The target is a thioredoxin family protein from Syntrophorhabdus aromaticivorans, shown here as a sequence that may be only one of its domains.

Target sequence: MKKAKKEDKPLILYFFTNYCPYCLAMDQDVLADRDIRTFLKNKAVYLRINADKRNDLTKFYSVRGYPTTSFLEPSGHRIIQIPGYIEKQDFRKVLAYATGKHYKTIGLMDFLKK

Starting binder, a minibinder of 76 residues: GREEVRRLLKEKYNIEVLRFLDLKEAREKYPELEPKHAAKVRYKGKEYTAIVFDAIGKTRVAIFDGDEPIDTKRLN

This is the structural model for those sequences.
Amino acid sequence: MKKAKKEDKPLILYFFTNYCPYCLAMDQDVLADRDIRTFLKNKAVYLRINADKRNDLTKFYSVRGYPTTSFLEPSGHRIIQIPGYIEKQDFRKVLAYATGKHYKTIGLMDFLKK
Amino acid sequence: GREEVRRLLKEKYNIEVLRFLDLKEAREKYPELEPKHAAKVRYKGKEYTAIVFDAIGKTRVAIFDGDEPIDTKRLN
């Protein structure tokens, strides 16, 4: 969180559990993608949170199911929190939404139509 | 079947099946995954538990070191 504010980058929290099939699928299909990994490394502060170990964080962010991906402003304010599997193309769009600060002027659903 | 899983793991990922595990026990231990196969495997010089499962329209294998998933691979 401090790093996101210092670098003016969104904070992206990915909540998973060890035996979650949709988490394992999303890890493989989306988060292992080379372009997505490079984008996350350069344009965001990306944190993987094992909910089996960090119940404090799942409570703080009100995470109820897995996977859940939380996108936060550099300040720590929530942009959007998406429960469930996010396929690769949608994940790219939400990344652009957060990193391009489009949430300041347009809703996510309207942005996704473009 | 088991022998196709063994072949795919070896050919695609150089993962050697050492032995297949009892599926009923695997389904009890990993109920959320609904395993189709379970095996002890050798991968990168170390032994792991491999669980074959379906998710998001694909058959996949998760590689576990104890309770920790360390990798997931696609079989189809």

The structures and the binding effects described here are all computed, not measured, so experiments could turn out differently.

### Phe64 and Pro69

What happens when two nonpolar residues turn polar together? The changes are F64Q, on strand 4 of the binder, and P69N, on strand 5. Phe64 lies against the target's Tyr19, while Pro69 rests on the target's Asn18 and Leu24. By the score, this mutant is far inferior to the starting design, which remains the working design. Neither new residue has a contact that can be trusted, because the predicted complex is no longer confident. Polar amides probably suit these largely nonpolar contacts less well, but the two changes can't be separated.

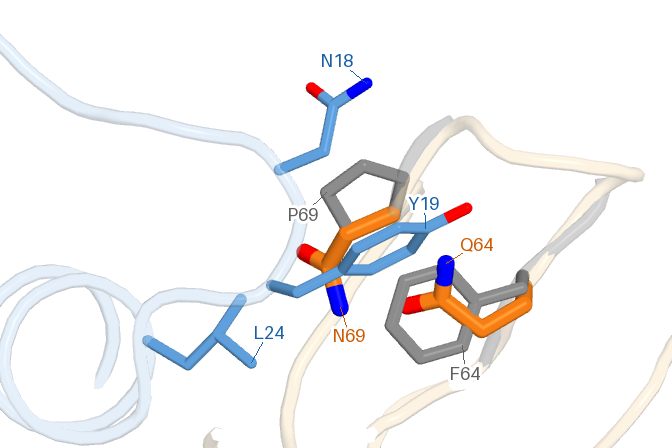
The binder changes F64Q and P69N near the target's Asn18, Tyr19 and Leu24, with old side chains gray, new ones orange and target residues blue. In every panel, a dashed line is a polar contact in that particular model; some don't hold up in repeat predictions, and the text doesn't count them.

### Tyr30, Arg60 and Pro69

Can Pro69 take an aromatic ring instead, while two other contact residues also change? The mutant carries Y30H, R60M and P69F. Tyr30, in a loop, packs against target Tyr19. Arg60, on strand 4, lies along target Ala25, hydrogen-bonds to Gln28 and forms a salt bridge with Asp29. Pro69 still covers Asn18 and Leu24. The combination is expected to hurt binding badly, and the working design stands. Its placement on the target is too uncertain to read new contacts. Met60 has no charge to offer Asp29, which may contribute, though the blame can't be divided among three changes.

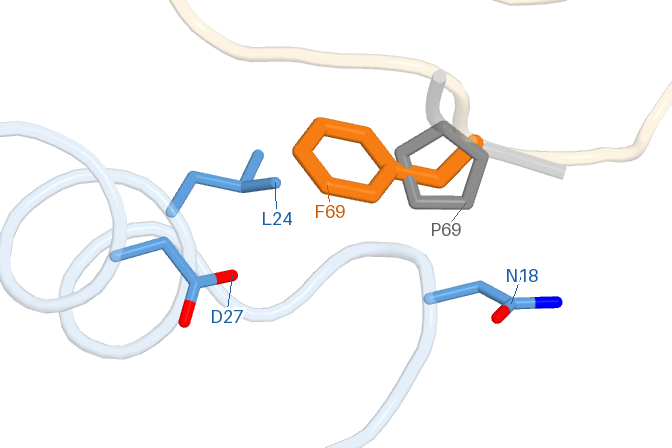
The binder change P69F beside the target's Asn18, Leu24 and Asp27.

### Glu32, Phe53 and Arg60

Suppose Arg60 keeps its positive charge; is that enough? Here R60K comes with E32D, in a loop, and F53W, on strand 3. Glu32 only grazes the target's Tyr19, Cys20 and Pro21. Phe53 sits on target Pro21 and Leu24, and Arg60 has the same three partners as before. This mutant too is much inferior by the score, so nothing carries forward. The model gives no dependable pose. Trp is bulkier than Phe and may not fit the same space, but keeping a charge at position 60 doesn't rescue the set.

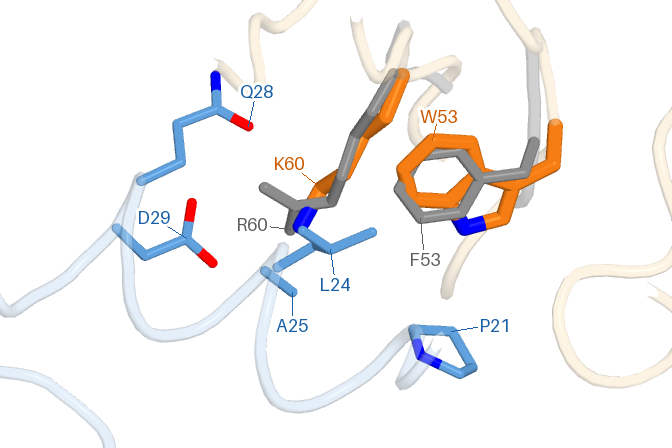
The binder changes F53W and R60K near the target's Pro21, Leu24, Ala25, Gln28 and Asp29.

### Leu33 alone

How much can depend on one small trim? The only change is L33V, in a binder loop where Leu33 packs against target Tyr19 and Pro21. It is expected to hurt a great deal, and the working design keeps Leu33. With Val33, the predicted interface loses its confidence, so no replacement contacts can be named. Because this change stands alone, the result belongs to it. Val is nonpolar like Leu but smaller, so it probably fills the space less well.

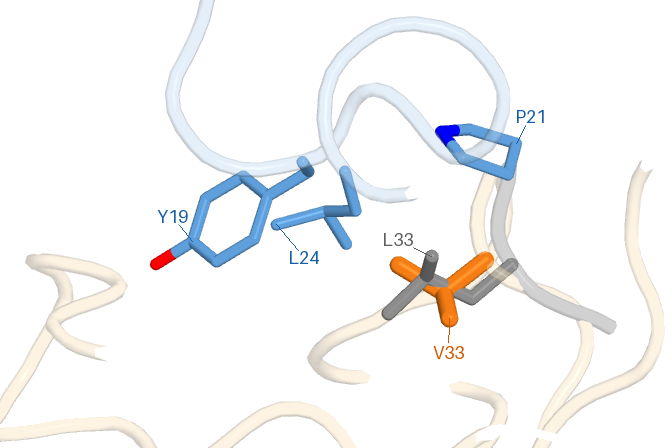
The binder change L33V near the target's Tyr19, Pro21 and Leu24.

### Glu68 alone

Would an aromatic residue do as well as an acid opposite a lysine? The change is E68Y, on strand 5, where Glu68 forms a salt bridge with the target's Lys53. Tyr68 is superior by the score, and the mutant becomes the working design. The salt bridge gives way to a hydrogen bond with Lys53, and the new side chain also packs against that lysine. The broader contact may help, since Tyr is both large and able to hydrogen-bond, though contacts alone may not account for the gain.

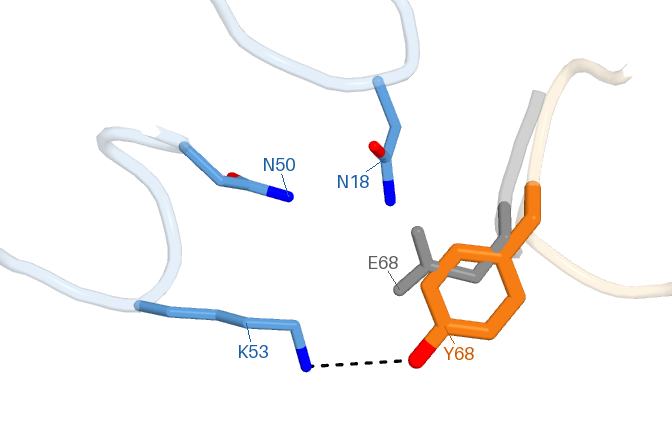
The binder change E68Y near the target's Asn18, Asn50 and Lys53.

### Leu8 alone

Does a change matter where the binder doesn't meet the target? L8K puts a charged residue on helix 1 in place of Leu8, which has no steady target contact. The score barely distinguishes this mutant from the working design, which is kept. Lys8 makes no steady contact either. That fits a position away from the interface, where swapping a nonpolar side chain for a charged one seems to be tolerated.

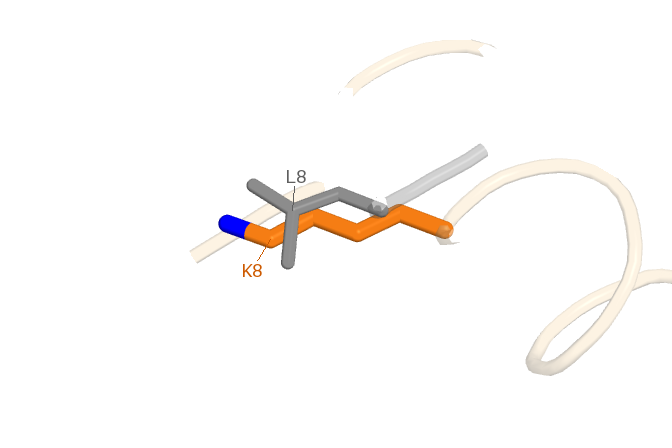
The binder change L8K, with no target residue close enough to be drawn.

### Glu32, Arg60 and Asp67

What if the charge at position 60 is reversed? R60E is joined by E32D and D67N. Glu32 lightly brushes target Thr17, Tyr19, Cys20 and Pro21, and Arg60 still engages Ala25, Gln28 and Asp29. Asp67, in a loop, hydrogen-bonds to Tyr19 and packs against it, while its backbone hydrogen-bonds to Asn18. The mutant is expected to hurt binding severely, and the working design is unchanged. No reliable pose remains. Glu60 would face the target's Asp29 with a like charge, a likely source of repulsion, but the other two changes may share the cost.

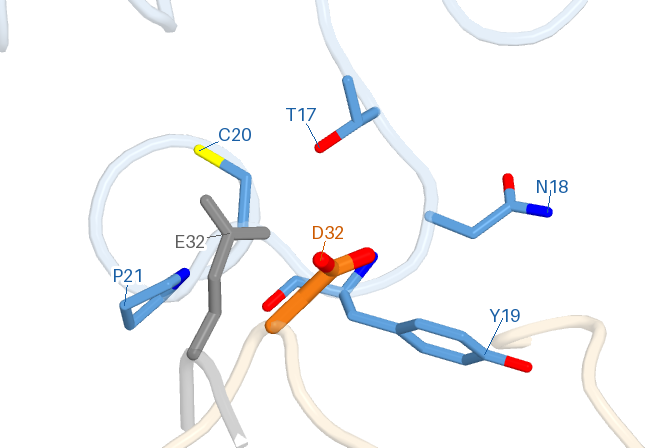
The binder change E32D near the target's Thr17, Asn18, Tyr19, Cys20 and Pro21.

### Phe53 and Tyr68

Can a smaller nonpolar residue replace Phe53 while the new Tyr68 also changes? The mutant combines F53I with Y68H. Phe53 covers target Pro21 and Leu24; Tyr68 packs against Lys53 and hydrogen-bonds to it. By the score the pair is far inferior, and neither change is kept. Ile53 holds on to Pro21 but not Leu24, and His68 has only a faint touch on Asn18. Elsewhere, binder Ala55 loses target Tyr22, and Asp67 no longer packs against Tyr19. Ile lacks Phe's broad ring, which may explain part of the loss.

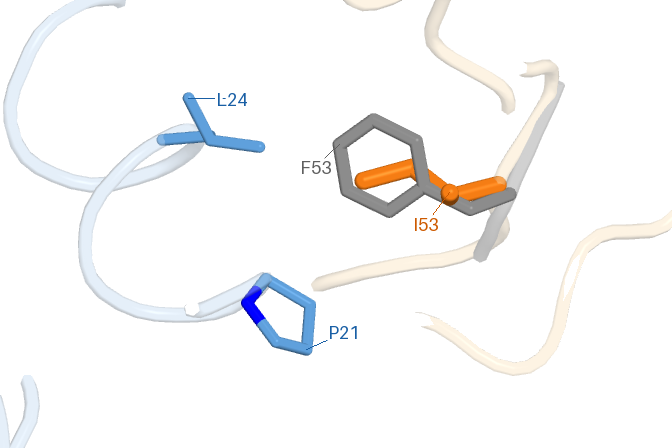
The binder change F53I near the target's Pro21 and Leu24.

### Glu32 and Leu33

If Val is smaller than Leu33, what does something larger do? L33Y arrives with E32P in the same loop. Leu33 packs against target Tyr19 and Pro21, and Glu32 makes only marginal contact nearby. The mutant is expected to hurt strongly, so the working design stays. Yet Tyr33 touches more: Tyr19, Pro21 and Leu24, plus a hydrogen bond to the backbone of Cys20. Pro32 also packs against Pro21. Meanwhile, Asp67 loses its backbone hydrogen bond to Asn18, and Tyr68 loses its hydrogen bond to Lys53. The added contacts don't explain the poor result, and the changes can't be judged separately.

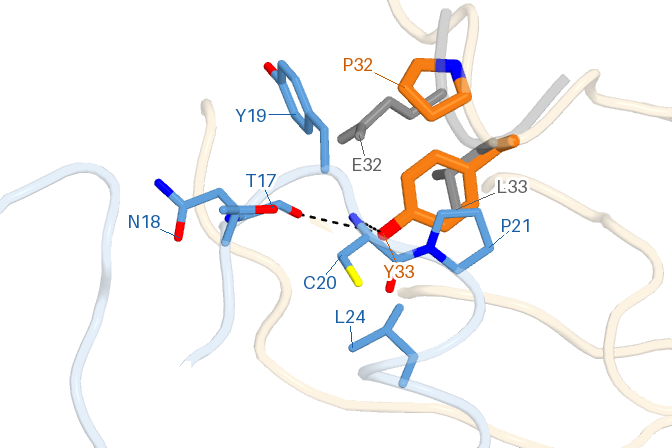
The binder changes E32P and L33Y near the target's Thr17, Asn18, Tyr19, Cys20, Pro21 and Leu24.

### Leu33, Ile56 and Asp67

Can this surface accept two new positive charges along with Tyr33? The changes are L33Y, I56R and D67K. Leu33 has its usual partners, Tyr19 and Pro21. Ile56, in a loop, packs against target Tyr22, Ala25 and Tyr85, and Asp67 engages Asn18 and Tyr19. This mutant is greatly inferior by the score and is set aside. The model no longer places the binder with confidence. D67K reverses a charge, which may be unfavorable here, but nothing isolates it from the other two.

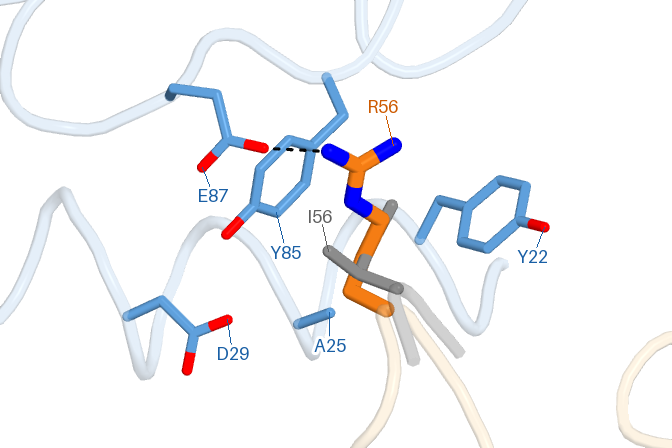
The binder change I56R near the target's Tyr22, Ala25, Asp29, Tyr85 and Glu87.

### Ile56 and Phe64

What about the other common positive residue at position 56, with a smaller nonpolar one at 64? The mutant has I56K and F64V. Ile56 packs against target Tyr22, Ala25 and Tyr85; Phe64 packs against Tyr19. Together they are superior by the score, and both carry forward. Lys56 keeps the two tyrosines but not Ala25, and Val64 only skims Tyr19. Asp67 swaps its earlier contacts for a backbone hydrogen bond to Tyr19, while Tyr68 gains Asn18 and Pro69 gains Tyr19. Lys has a long chain that can lie along aromatic rings, which may help, but the credit is shared.

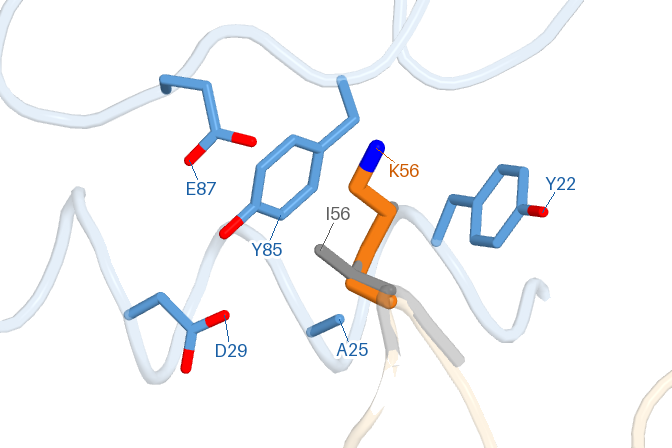
The binder change I56K near the target's Tyr22, Ala25, Asp29, Tyr85 and Glu87.

### Arg6 alone

Is a residue without a target contact always free to change? R6E reverses a charge on helix 1, where Arg6 has no steady contact with the target. The change is expected to hurt, and Arg6 stays. Glu6 makes no steady contact either, so the interface offers no explanation. The reversed charge may matter indirectly, perhaps within the binder itself.

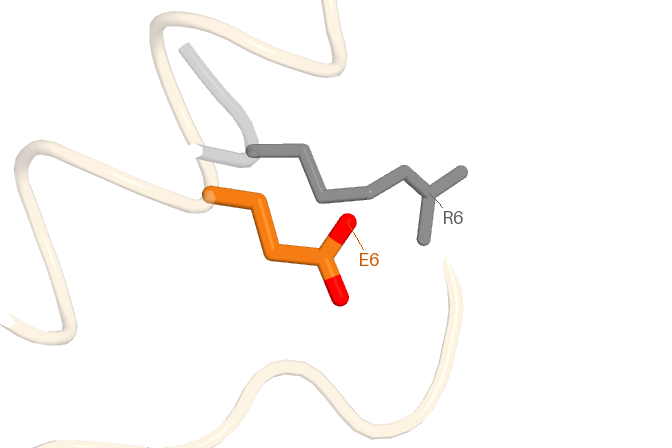
The binder change R6E, with no target residue close enough to be drawn.

### Arg2 and Asp67

Does position 67 accept a longer acid? D67E is paired with R2E on helix 1. Arg2 has no steady target contact, and Asp67 now reaches target Tyr19 through a backbone hydrogen bond. The mutant comes out level with the working design, which is retained. Glu67 keeps the same backbone bond, and Glu2 touches nothing steadily. Since the side chain isn't what makes that bond, and the negative charge is preserved, a near tie is unsurprising.

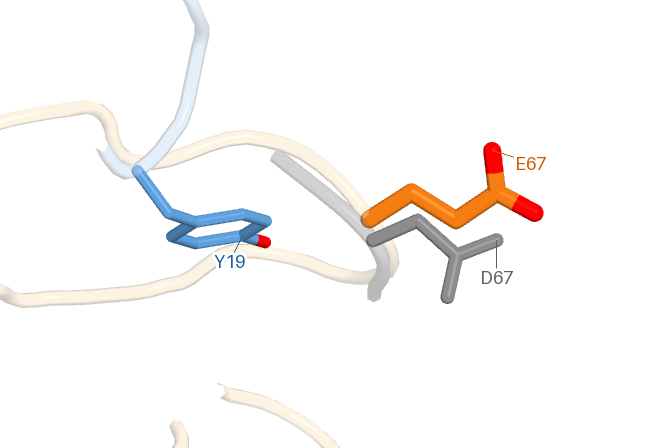
The binder change D67E beside the target's Tyr19.

### Val5, Arg60 and Thr72

Could an aromatic ring replace Arg60? R60F comes with V5I, on helix 1, and T72V, on strand 5. Val5 has no steady target contact, Arg60 keeps its three partners, and Thr72 just reaches target Leu24 and Gln28. The mutant is far inferior by the score, and none of it is kept. Phe60 still packs against Ala25, Gln28 and Asp29, and Val72 packs against Leu24. Binder Lys58 even gains a salt bridge with Asp29, though Pro69 loses Asn18. Phe can't supply Arg60's charge or hydrogen bond, a plausible part of the cost.

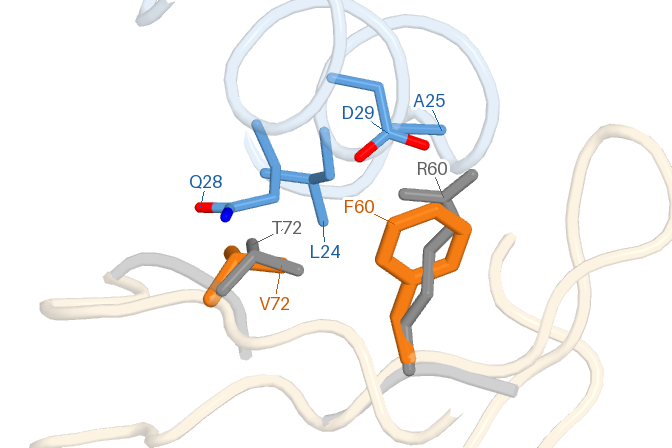
The binder changes R60F and T72V near the target's Leu24, Ala25, Gln28 and Asp29.

### Val41, Asp67 and Arg74

What does D67E do in different company? Here it joins V41I, on strand 2, and R74S, on strand 5. Val41 has no steady target contact, Asp67 has its backbone bond to Tyr19, and Arg74 packs against target Gln28. The trio is expected to help, and it becomes the working design. Glu67 keeps the backbone bond, Ile41 remains without a steady contact, and Ser74 hydrogen-bonds to Gln28. Lys56 regains Ala25, and Lys58 forms a salt bridge with Asp29. That added charge pairing may contribute, but no single change earns the credit.

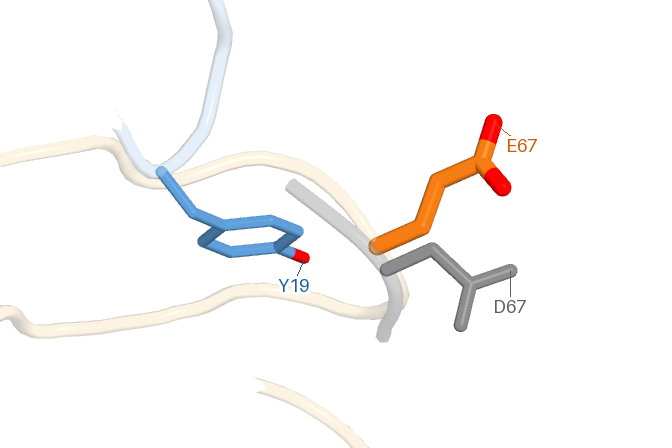
The binder change D67E beside the target's Tyr19, here alongside V41I and R74S.

### Val17 and Thr72

Is Thr72's hydroxyl important? T72V removes it, alongside V17A on strand 1. Val17 has no steady target contact, and Thr72 packs against target Gln28. By the score there is little to choose between this mutant and the working design, which stays. Val72 still covers Gln28 and adds Leu24, while Ala17 has no steady contact. Similar size may be why Val is tolerated.

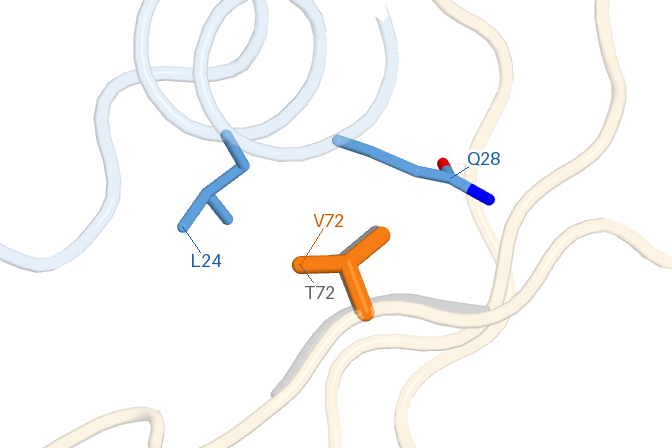
The binder change T72V near the target's Leu24 and Gln28.

### Tyr68 alone

Does the interface still rely on Tyr68? Y68D returns an acid to this strand 5 position, where Tyr68 packs against target Asn18 and Lys53 and hydrogen-bonds to the lysine. The mutant is about equal by the score, and Tyr68 remains. Asp68 only brushes Asn18 and Tyr19. The lost contacts with Lys53 therefore don't translate into a predicted penalty, and the position looks more forgiving than its contacts suggest.

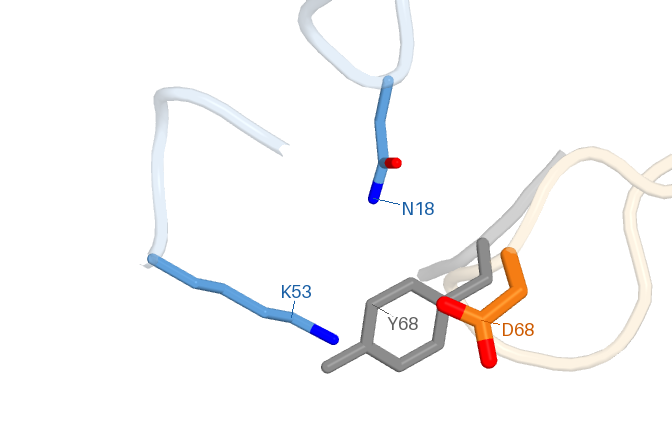
The binder change Y68D near the target's Asn18 and Lys53.

### What this target wants

The best design overall is the one that carries V41I, I56K, F64V, D67E, E68Y and R74S, and by the score it is far superior to the start.

Final binder: GREEVRRLLKEKYNIEVLRFLDLKEAREKYPELEPKHAAKIRYKGKEYTAIVFDAKGKTRVAIVDGEYPIDTKSLN

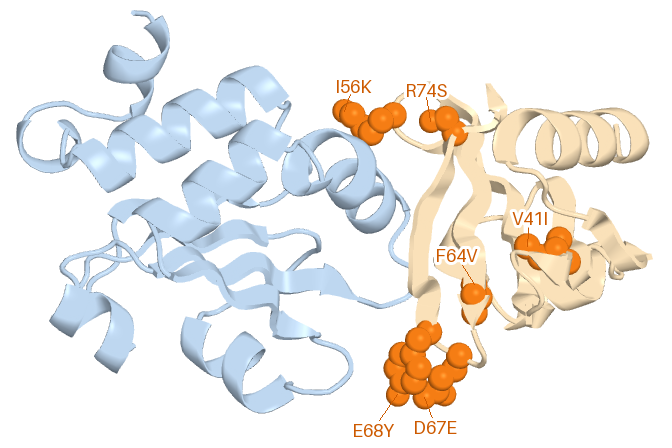
The whole final complex, with the target pale blue, the binder pale orange and the side chains that differ from the start shown as orange spheres.

The predictions favor a compact nonpolar patch on the binder against the target's Tyr19, Pro21 and Leu24. Leu33 has the clearest support, since Val alone is strongly disfavored and Tyr fares badly in both combinations. Phe53 and Pro69 look worth keeping, as does Tyr30, though their replacements were only tried in groups. Val is acceptable at 64 beside Lys56.

Toward the target's Asp29, a positive charge looks useful. Every mutant that replaces Arg60 does poorly, even with Lys, but always in company. Lys56 suits the neighborhood of Tyr22 and Tyr85, whereas Arg56 appears only in a failing set. At 67, an acid is the safer choice; Asn and Lys occur only in poor combinations. Positions 68 and 72 seem more flexible: Tyr or Asp at 68, Thr or Val at 72.

What should be avoided, then? Above all, trimming Leu33, and, with less certainty, replacing Arg60 or making Pro69 polar. Distance from the target is no guarantee of safety either, as Arg6 shows.